# A nanobody against a DUF465 domain-containing protein

The surface that this nanobody covered was a largely helical face of a DUF465 domain-containing protein from a Gammaproteobacteria bacterium, with small hydrophobic side chains lying among charged ones. Every structure here, like every change in binding, came from computation rather than measurement.

The target: MSKAKPDPIHHRIRHLVSRFPDREEIIRKLHVTNVNFEALCDRYHQVSEEIEGLHRQGGAAVEDIDALKHRRAALEEELMGMMSAGTRI

The starting nanobody: QVQLQESGGGLVQAGGSLRLSCAASAALSRIRRYGWYRQAPGKERAAAAAALSDGETYAADSVKGRFTISRDNAKNTVYLQMNSLKPEDTAVYYCAASLRSRRHIAYWGQGTQVTVSS

Backbone model:
Amino acid sequence: MSKAKPDPIHHRIRHLVSRFPDREEIIRKLHVTNVNFEALCDRYHQVSEEIEGLHRQGGAAVEDIDALKHRRAALEEELMGMMSAGTRI
Amino acid sequence: QVQLQESGGGLVQAGGSLRLSCAASAALSRIRRYGWYRQAPGKERAAAAAALSDGETYAADSVKGRFTISRDNAKNTVYLQMNSLKPEDTAVYYCAASLRSRRHIAYWGQGTQVTVSS
Repeated sequence: MSKAKPDPIHHRIRHLVSRFPDREEIIRKLHVTNVNFEALCDRYHQVSEEIEGLHRQGGAAVEDIDALKHRRAALEEELMGMMSAGTRI
Repeated sequence: QVQLQESGGGLVQAGGSLRLSCAASAALSRIRRYGWYRQAPGKERAAAAAALSDGETYAADSVKGRFTISRDNAKNTVYLQMNSLKPEDTAVYYCAASLRSRRHIAYWGQGTQVTVSS
């Protein structure tokens, strides 16, 4: 079999796939097939981008980063639940 | 609100083909996600093939190479071409879509029965 080039990771799920690299296939599936999963992916992306932005600034944003990480952890629990269920829609 | 109406289901012998149609009450330019989902007896509804408006697509491993999702913007219609049908493809097939303006809301058709006899 020829070696196939992997499809690029969609911009809106890159952080989630980085966090759960062994779940890439189900993440890609649910992102396309499940409206609720897509909504959570958008929120996870926004929170992750915000954390990255604050890390680049450094300094006075440290307490705000902790609050964002708490929000991200809550989103991760919801996303993990959907990934474990697999085919619920 | 979007209304979706499936058609094209029926009884077909294994190896045959069917094309499912899904007429949408909204212009397809307003659609963010569209796809076909199926529920076989005793199983949960699962995605067969779906697409996002940005070109990202999904097809279940069990249907890759056999099912093709497509659309016709002029007719506001989404299609599922099903080739080389197998008895395992027997299911109720549902069309579903979401709008670009409200991505988290899915609209569903009533479903159309596909039965593949051996």

Positions run sequentially along each chain, without an antibody numbering scheme. In the starting model, the binder's CDR1 and CDR3 formed salt bridges with the target's Glu38, and CDR3 also reached Asp42. CDR2 lay over the target's Val32, and the framework rested against its Thr33. Each candidate carried replacements in the binder and was compared with the best design so far.

## 1. Positions 33 and 50

The first candidate changed arginine 33 to lysine in CDR1 and alanine 50 to leucine in CDR2, and predicted binding was greatly reduced. Arg33 had hydrogen-bonded to the backbone of the target's His31 and Val32, lain against Val32 and Val35, and paired with Glu38. Ala50 had only grazed the target's Val32 and Thr33. No reliable complex emerged, so lost hydrogen bonds and crowding by leucine were both possible explanations.

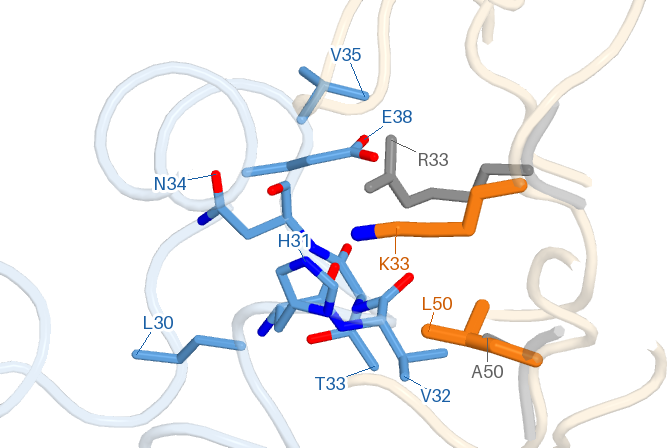
Arginine 33 to lysine and alanine 50 to leucine are laid onto the earlier pose near the target's Val32, Thr33 and Glu38, with old side chains gray, new ones orange and target residues blue. Here and below, any dashes link polar atoms that lie close in one sampled model; the description keeps to bonds found in a majority of the models.

## 2. Positions 32 and 57

Changing arginine 32 to histidine in CDR1 and threonine 57 to methionine in CDR2 improved predicted binding. Arg32 had formed a salt bridge with the target's Glu38, whereas histidine both hydrogen-bonded to that glutamate and rested against it. Met57, like the threonine, hardly reached the target's Val32, and the binder's Tyr37 lost its packing against the target's Thr33. The ring's closer fit may have helped, although neither replacement was tested alone. Both were carried forward.

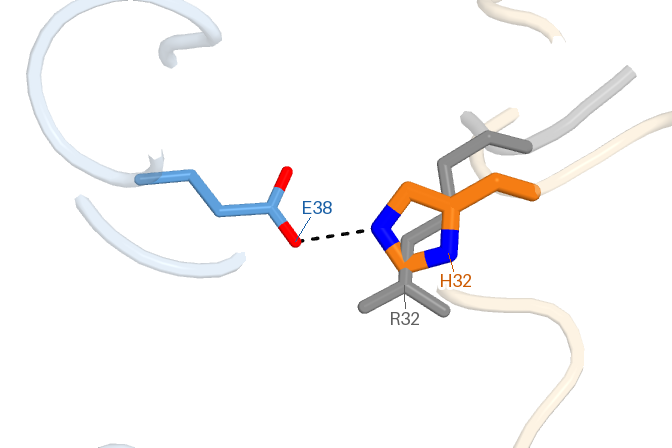
Arginine 32 to histidine is shown beside the target's Glu38.

## 3. Positions 54 and 98

Next came aspartate 54 to asparagine in CDR2 and serine 98 to histidine in CDR3, which reduced predicted binding. Asp54's hydrogen bond to the target's His10 gave way to a faint contact with Arg12, and His98 found no steady partner where serine had brushed the target's Val35. The binder shifted. Its Glu56 gained the target's Ile9, but its Tyr37 and Ala47 lost Thr33, and its Ala106 lost Val35. Those wider losses plausibly explained the decline.

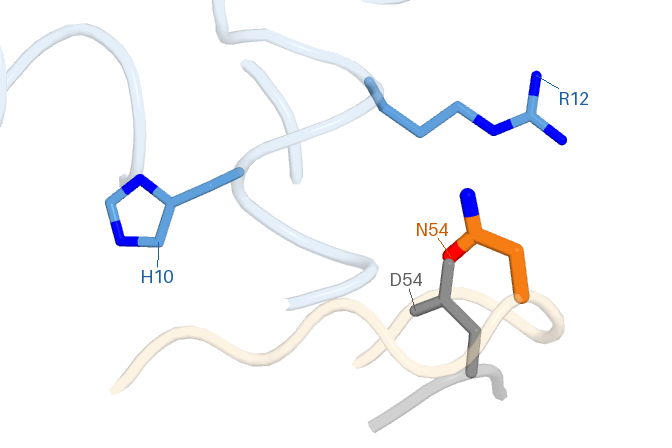
Aspartate 54 to asparagine is shown with the target's His10 and Arg12.

## 4. Positions 103 and 106

Predicted binding fell sharply with arginine 103 to tyrosine and alanine 106 to valine, both in CDR3. Arg103 had bridged to the target's Glu38 and Asp42, despite the like charge of Arg12 nearby, and Ala106 had sat against the target's Val35. The candidate could not be placed with confidence. Tyrosine removed a charge suited to that acidic patch, and valine may have been too bulky.

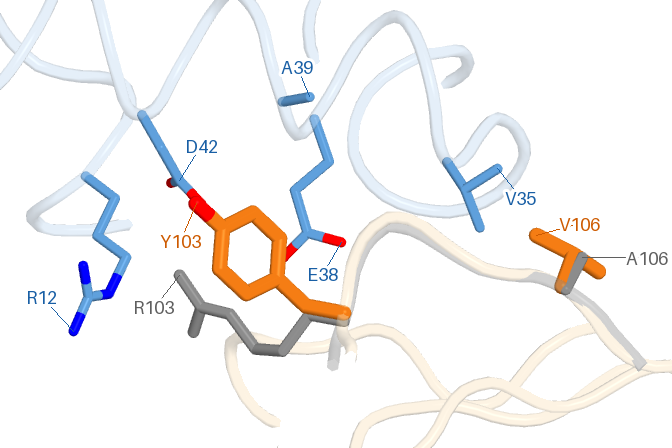
Arginine 103 to tyrosine and alanine 106 to valine are laid onto the earlier pose by the target's Val35, Glu38 and Asp42.

## 5. Positions 50 and 52

Two CDR2 replacements, alanine 50 to glutamate and leucine 52 to glutamate, greatly reduced predicted binding. Leu52 had covered the target's Val32, with Ala50 just within reach of it, and now no dependable pose appeared. Burying carboxylates against a valine means stripping away their water with no charged partner in return, which was a likely cost here.

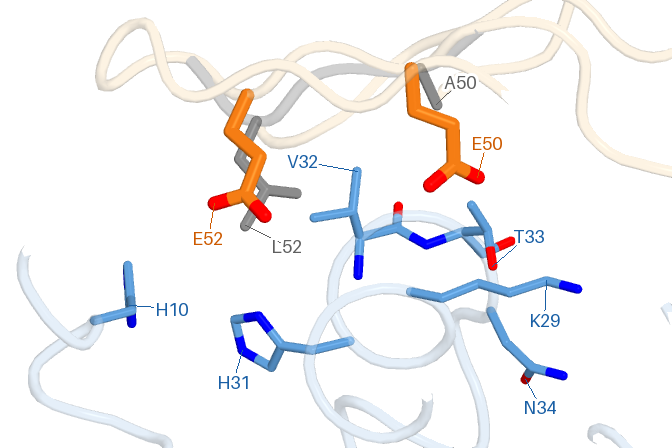
Alanine 50 to glutamate and leucine 52 to glutamate are laid onto the earlier pose around the target's Val32 and Thr33.

## 6. Positions 33 and 104

With arginine 33 to phenylalanine and, in CDR3, histidine 104 to methionine, predicted binding dropped steeply. The model settled on no convincing arrangement. Phenylalanine could supply neither Arg33's bonds to the target's backbone nor its salt bridge to Glu38. His104 had lain on the target's Ala39 and hydrogen-bonded to Asp42, a bond methionine could not replace. Either loss could have been responsible.

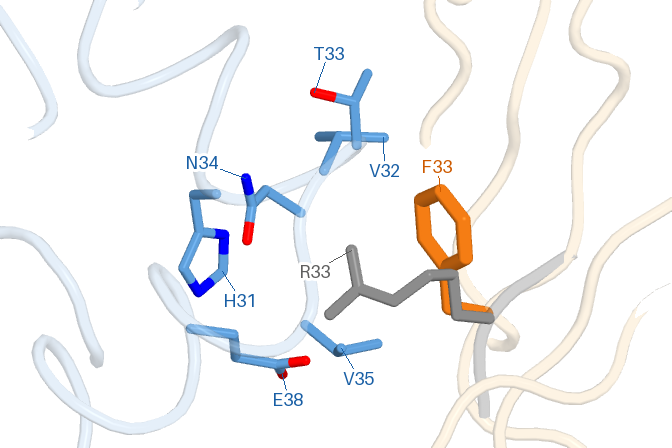
Arginine 33 to phenylalanine is laid onto the earlier pose near the target's His31, Val32, Val35 and Glu38.

## 7. Positions 52 and 58

This candidate changed leucine 52 to glutamine and tyrosine 58 to phenylalanine in CDR2, and predicted binding was reduced. Gln52 stayed on the target's Val32 and added hydrogen bonds to the side chain and backbone of His31. Phe58 kept tyrosine's packing against the target's Lys29, Val32 and Thr33. The binder's Asp54 even gained the target's Pro8 and a salt bridge to Arg12, while its Glu56 reached Ile9. The contacts did not explain the decline.

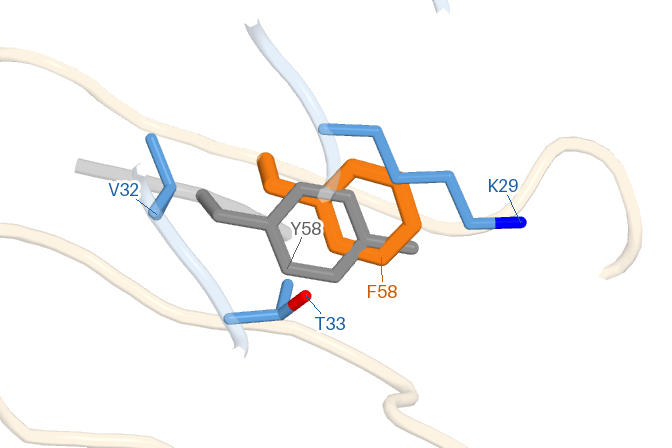
Tyrosine 58 to phenylalanine is shown against the target's Lys29, Val32 and Thr33.

## 8. Positions 54 and 104

Predicted binding improved with aspartate 54 to serine and histidine 104 to tyrosine. Ser54 gave up the hydrogen bond to the target's His10 and only skimmed Pro8, while the binder's Glu56 gained Ile9. Tyr104 preserved the hydrogen bond to the target's Asp42 and spread its packing from Ala39 alone to Glu38 and Asp42 as well. A larger ring with a hydroxyl seemed to suit this acidic stretch of helix, though serine may have contributed. Both replacements were kept.

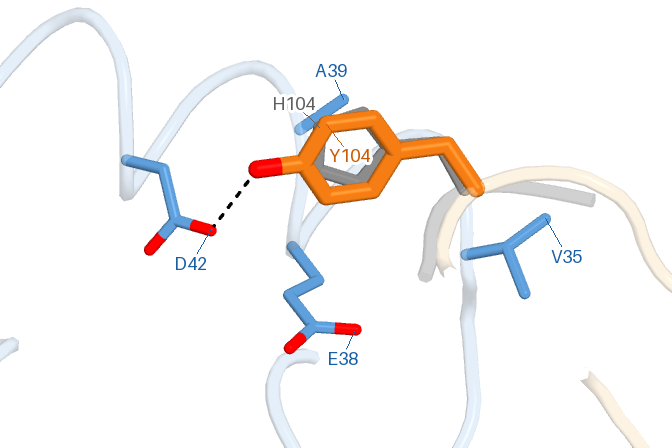
Histidine 104 to tyrosine is shown over the target's Glu38, Ala39 and Asp42.

## 9. Positions 33 and 51

Arginine 33 to serine, together with alanine 51 to tyrosine in CDR2, brought a large reduction in predicted binding. No trustworthy complex was found. Serine was presumably too short to span the target's His31 backbone and Glu38 as arginine had. Ala51 had made only glancing contact with the target's Val32, and a ring there may have disturbed the loop.

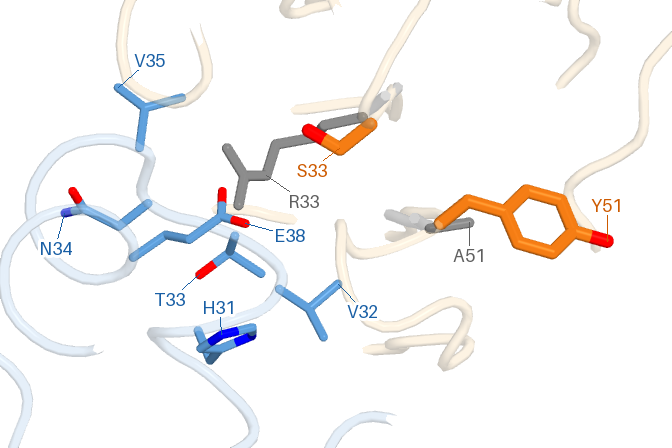
Arginine 33 to serine and alanine 51 to tyrosine are laid onto the earlier pose near the target's His31, Val32 and Glu38.

## 10. Positions 32 and 58

When histidine 32 went to tyrosine and tyrosine 58 to tryptophan, predicted binding was reduced. Tyr32 retained the hydrogen bond and packing with the target's Glu38 and added a bond to Arg12. Trp58 covered the same target residues as before, Lys29, Val32 and Thr33. No lost contact accounted for the result, and the larger rings may simply have fitted less comfortably.

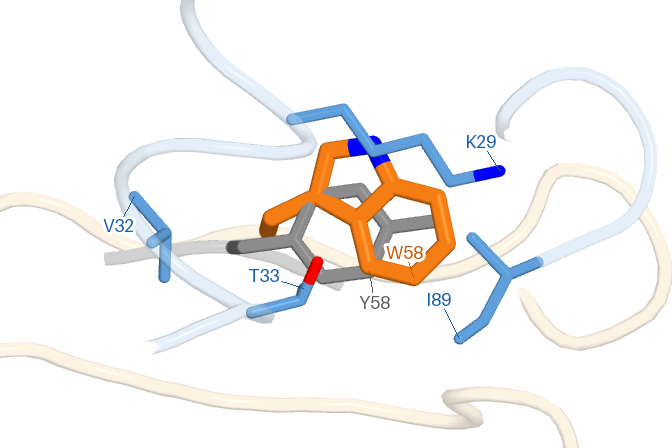
Tyrosine 58 to tryptophan is shown with the target's Lys29, Val32, Thr33 and Ile89.

## 11. Positions 33 and 58

Pairing arginine 33 to lysine with tyrosine 58 to tryptophan greatly reduced predicted binding. Both original side chains had pressed on the target's Val32, and this candidate had no well-defined pose. Lysine kept the charge but offered fewer ways to hydrogen-bond. Since Trp58 had still yielded a complex in candidate 10, the trouble may have lain in this particular combination.

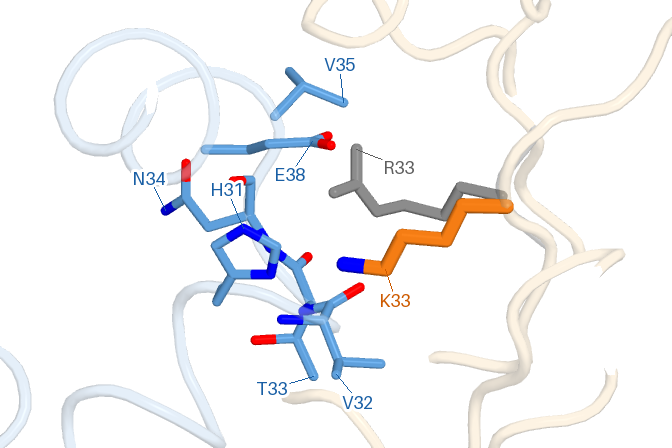
Arginine 33 to lysine is laid onto the earlier pose beside the target's His31, Val32, Val35 and Glu38.

## 12. Positions 32 and 104

Predicted binding was much reduced by histidine 32 to leucine and tyrosine 104 to threonine. Both rings had packed against the target's Glu38, with His32 hydrogen-bonding to it and Tyr104 to Asp42. Leucine has no polar side-chain group and threonine has little reach, so the hold on the acidic patch probably loosened on both sides. The binder's placement was left uncertain.

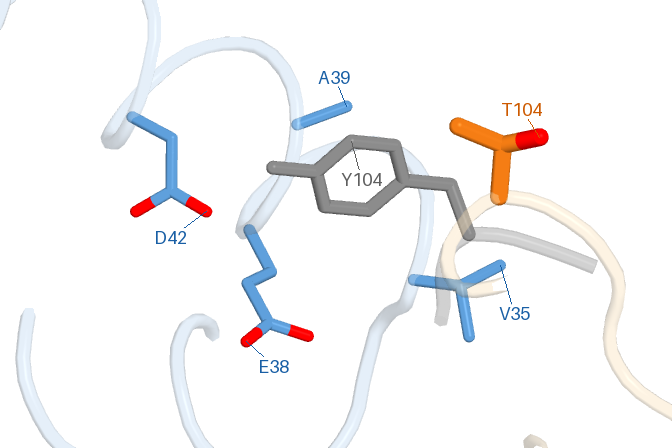
Tyrosine 104 to threonine is laid onto the earlier pose near the target's Glu38, Ala39 and Asp42.

## 13. Positions 58 and 104

The combination of tyrosine 58 to phenylalanine and tyrosine 104 to threonine also cut predicted binding severely. This time there was a pose to inspect. Phe58 maintained the packing against the target's Lys29, Val32 and Thr33. Thr104, however, merely brushed the target's Val35, Asn36 and Ala39, having lost the ring's packing and the bond to Asp42. That pointed to position 104 as the likelier cause.

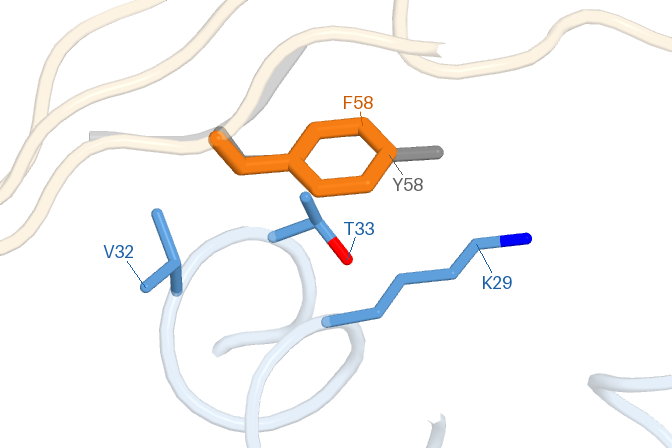
Tyrosine 58 to phenylalanine is shown beside the target's Lys29, Val32 and Thr33.

## 14. Positions 33 and 54

After arginine 33 to methionine and serine 54 to leucine, predicted binding was far weaker. No credible pose remained. Methionine could in principle lie along the target's Val32 and Val35, but it lacked the charge for Glu38 and the donors for the backbone. Ser54 had scarcely met the target's Pro8, which made the arginine the more obvious loss, without clearing leucine.

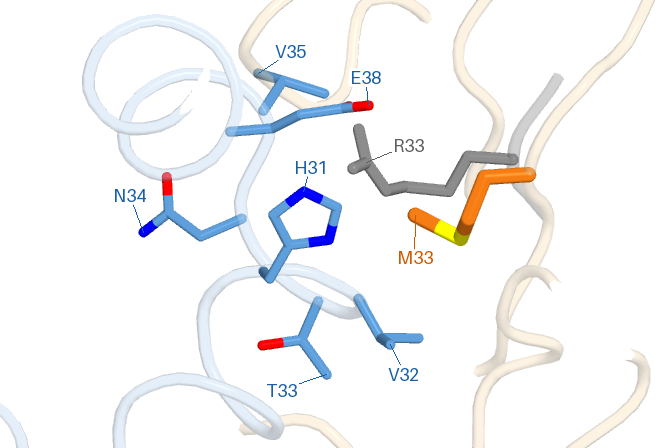
Arginine 33 to methionine is laid onto the earlier pose by the target's His31, Val32, Val35 and Glu38.

## 15. Positions 52 and 104

A large fall in predicted binding followed leucine 52 to asparagine and tyrosine 104 to valine. The complex could not be modelled reliably. Asparagine put a short polar group where leucine had covered the target's Val32, and valine offered neither a ring for the helix nor a hydroxyl for the target's Asp42. Both ends of the interface may have suffered.

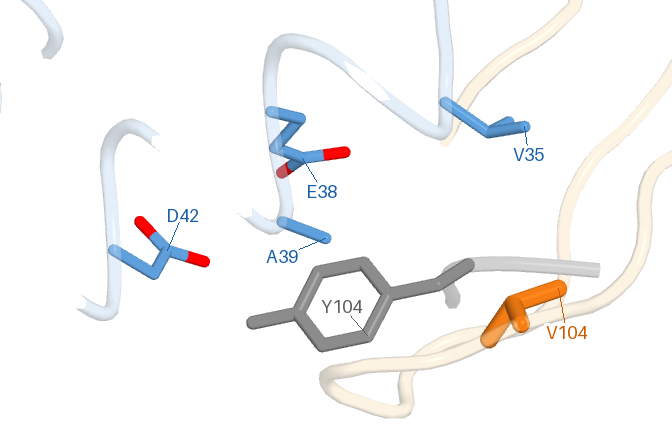
Tyrosine 104 to valine is laid onto the earlier pose near the target's Glu38, Ala39 and Asp42.

## 16. Positions 33 and 58

Here the replacements were arginine 33 to lysine and tyrosine 58 to alanine, and predicted binding improved. Lys33 lost the bond to the backbone of the target's Val32 but kept the one to His31, the packing on Val32 and Val35, and the salt bridge to Glu38. Ala58 still met the target's Lys29 and Val32 but released Thr33. The binder's Ala50 now packed against that threonine, and its Asp61 gained a salt bridge to the target's Lys29.

Both replacements were carried forward. Candidate 11 had differed only in having tryptophan at 58, so alanine was clearly preferred there alongside lysine, perhaps because it let the binder settle closer. Whether lysine itself helped was not established.

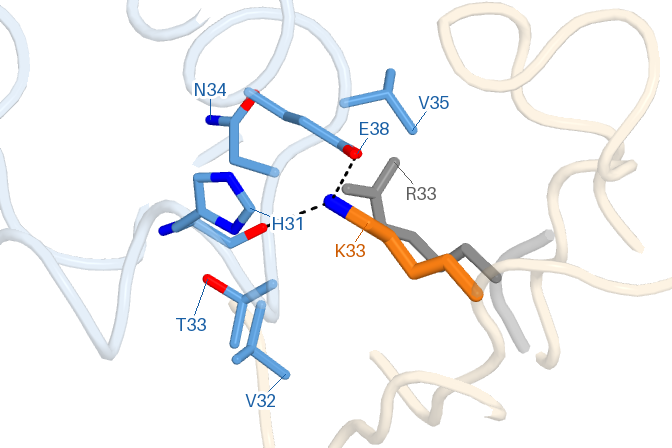
Arginine 33 to lysine is shown with the target's His31, Val32, Val35 and Glu38.

## 17. Positions 58 and 104

Changing alanine 58 to phenylalanine and tyrosine 104 to arginine greatly reduced predicted binding. Phe58 added the target's Arg28 to Lys29 and Val32. Arg104 lay on the target's Glu38 and Ala39, but lost Asp42 and formed no salt bridge. The binder moved, bringing its His32 and Leu52 onto the target's Pro8. His32 lost its bond to the target's Glu38, and Lys33 lost the His31 backbone and Val35. The new packing apparently did not repay those losses.

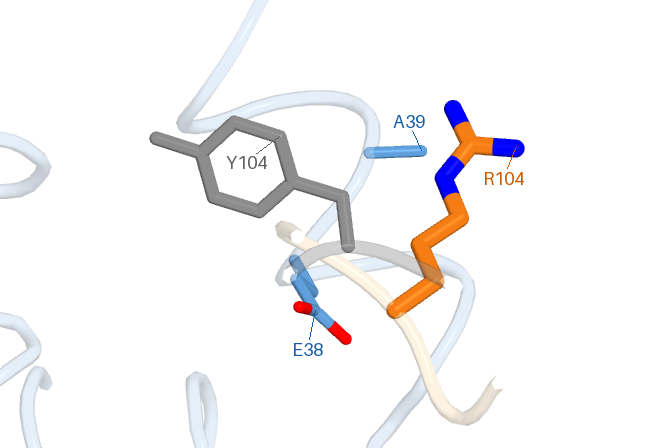
Tyrosine 104 to arginine is shown by the target's Glu38 and Ala39, with the old binder laid onto the new pose.

## 18. Positions 50 and 56

Predicted binding declined steeply with alanine 50 to tyrosine and glutamate 56 to tyrosine, both in CDR2. Ala50 had fitted against the target's Val32 and Thr33, while Glu56 had touched Ile9 near the like-charged Asp7. Any relief from that repulsion went unseen, since no firm pose emerged. As with leucine and glutamate, a larger residue at 50 may have lacked room.

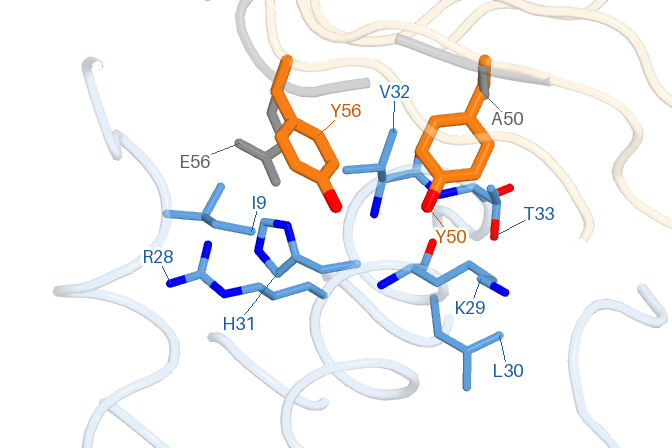
Glutamate 56 to tyrosine and alanine 50 to tyrosine are laid onto the earlier pose near the target's Ile9, Val32 and Thr33.

## 19. Positions 51 and 57

Alanine 51 to isoleucine and methionine 57 to tyrosine left predicted binding greatly reduced. Both original residues had only grazed the target's Val32, yet the candidate produced no reliable complex. Such marginal contacts did not explain the loss, although added bulk may have distorted CDR2.

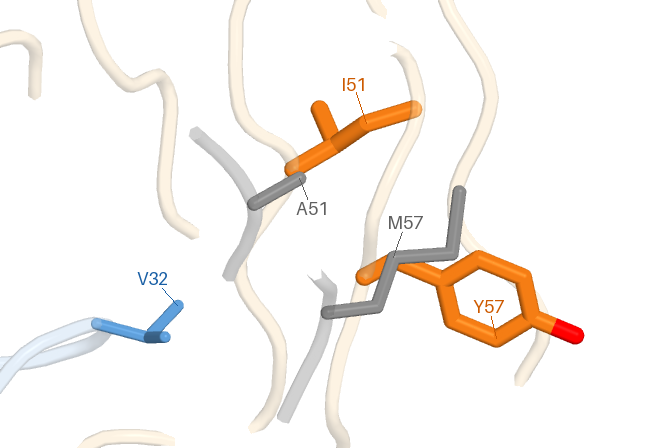
Methionine 57 to tyrosine and alanine 51 to isoleucine are laid onto the earlier pose beside the target's Val32.

## What this target wants from a binder

Candidate 16 was the best design overall, carrying His32, Lys33, Ser54, Met57, Ala58 and Tyr104. Its predicted binding was greatly improved over the start, and its interface was modelled with moderate confidence.

Its sequence: QVQLQESGGGLVQAGGSLRLSCAASAALSRIHKYGWYRQAPGKERAAAAAALSSGEMAAADSVKGRFTISRDNAKNTVYLQMNSLKPEDTAVYYCAASLRSRRYIAYWGQGTQVTVSS

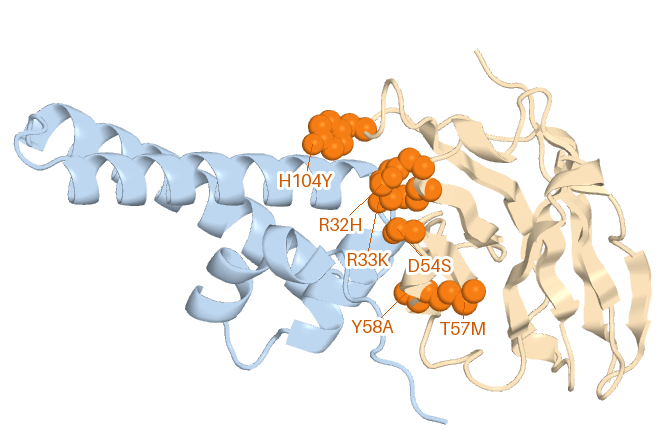
The final complex is shown with the target pale blue, the binder pale orange and the side chains that differ from the start as orange spheres.

Since replacements always came in pairs, preferences at single positions remained largely inferences. At the target's Glu38, Ala39 and Asp42, the predictions favored hydrogen-bonding rings, the binder's His32 and Tyr104, with Arg103 supplying a positive charge. At binder position 33, they favored a long, positive side chain that could cross the target's Val32 and Val35 and reach both Glu38 and the His31 backbone. Arginine served, as did lysine when accompanied by Ala58.

Around the target's Val32 and Thr33, the predictions favored a compact, nonpolar surface, with leucine at binder position 52 and alanines at 50 and 58. The framework added salt bridges from Asp61 and Lys64 to the target's Lys29 and Glu25, and contacts with its tail at Thr87 to Ile89, though no replacement probed those framework positions.

The predictions argued against an uncharged residue at binder position 33, giving up the ring at 104, polar residues at 52, and extra bulk at 50, 51 or 58. Above all, they favored side chains that fitted together around the target's Val32 while keeping hold of Glu38 and Asp42.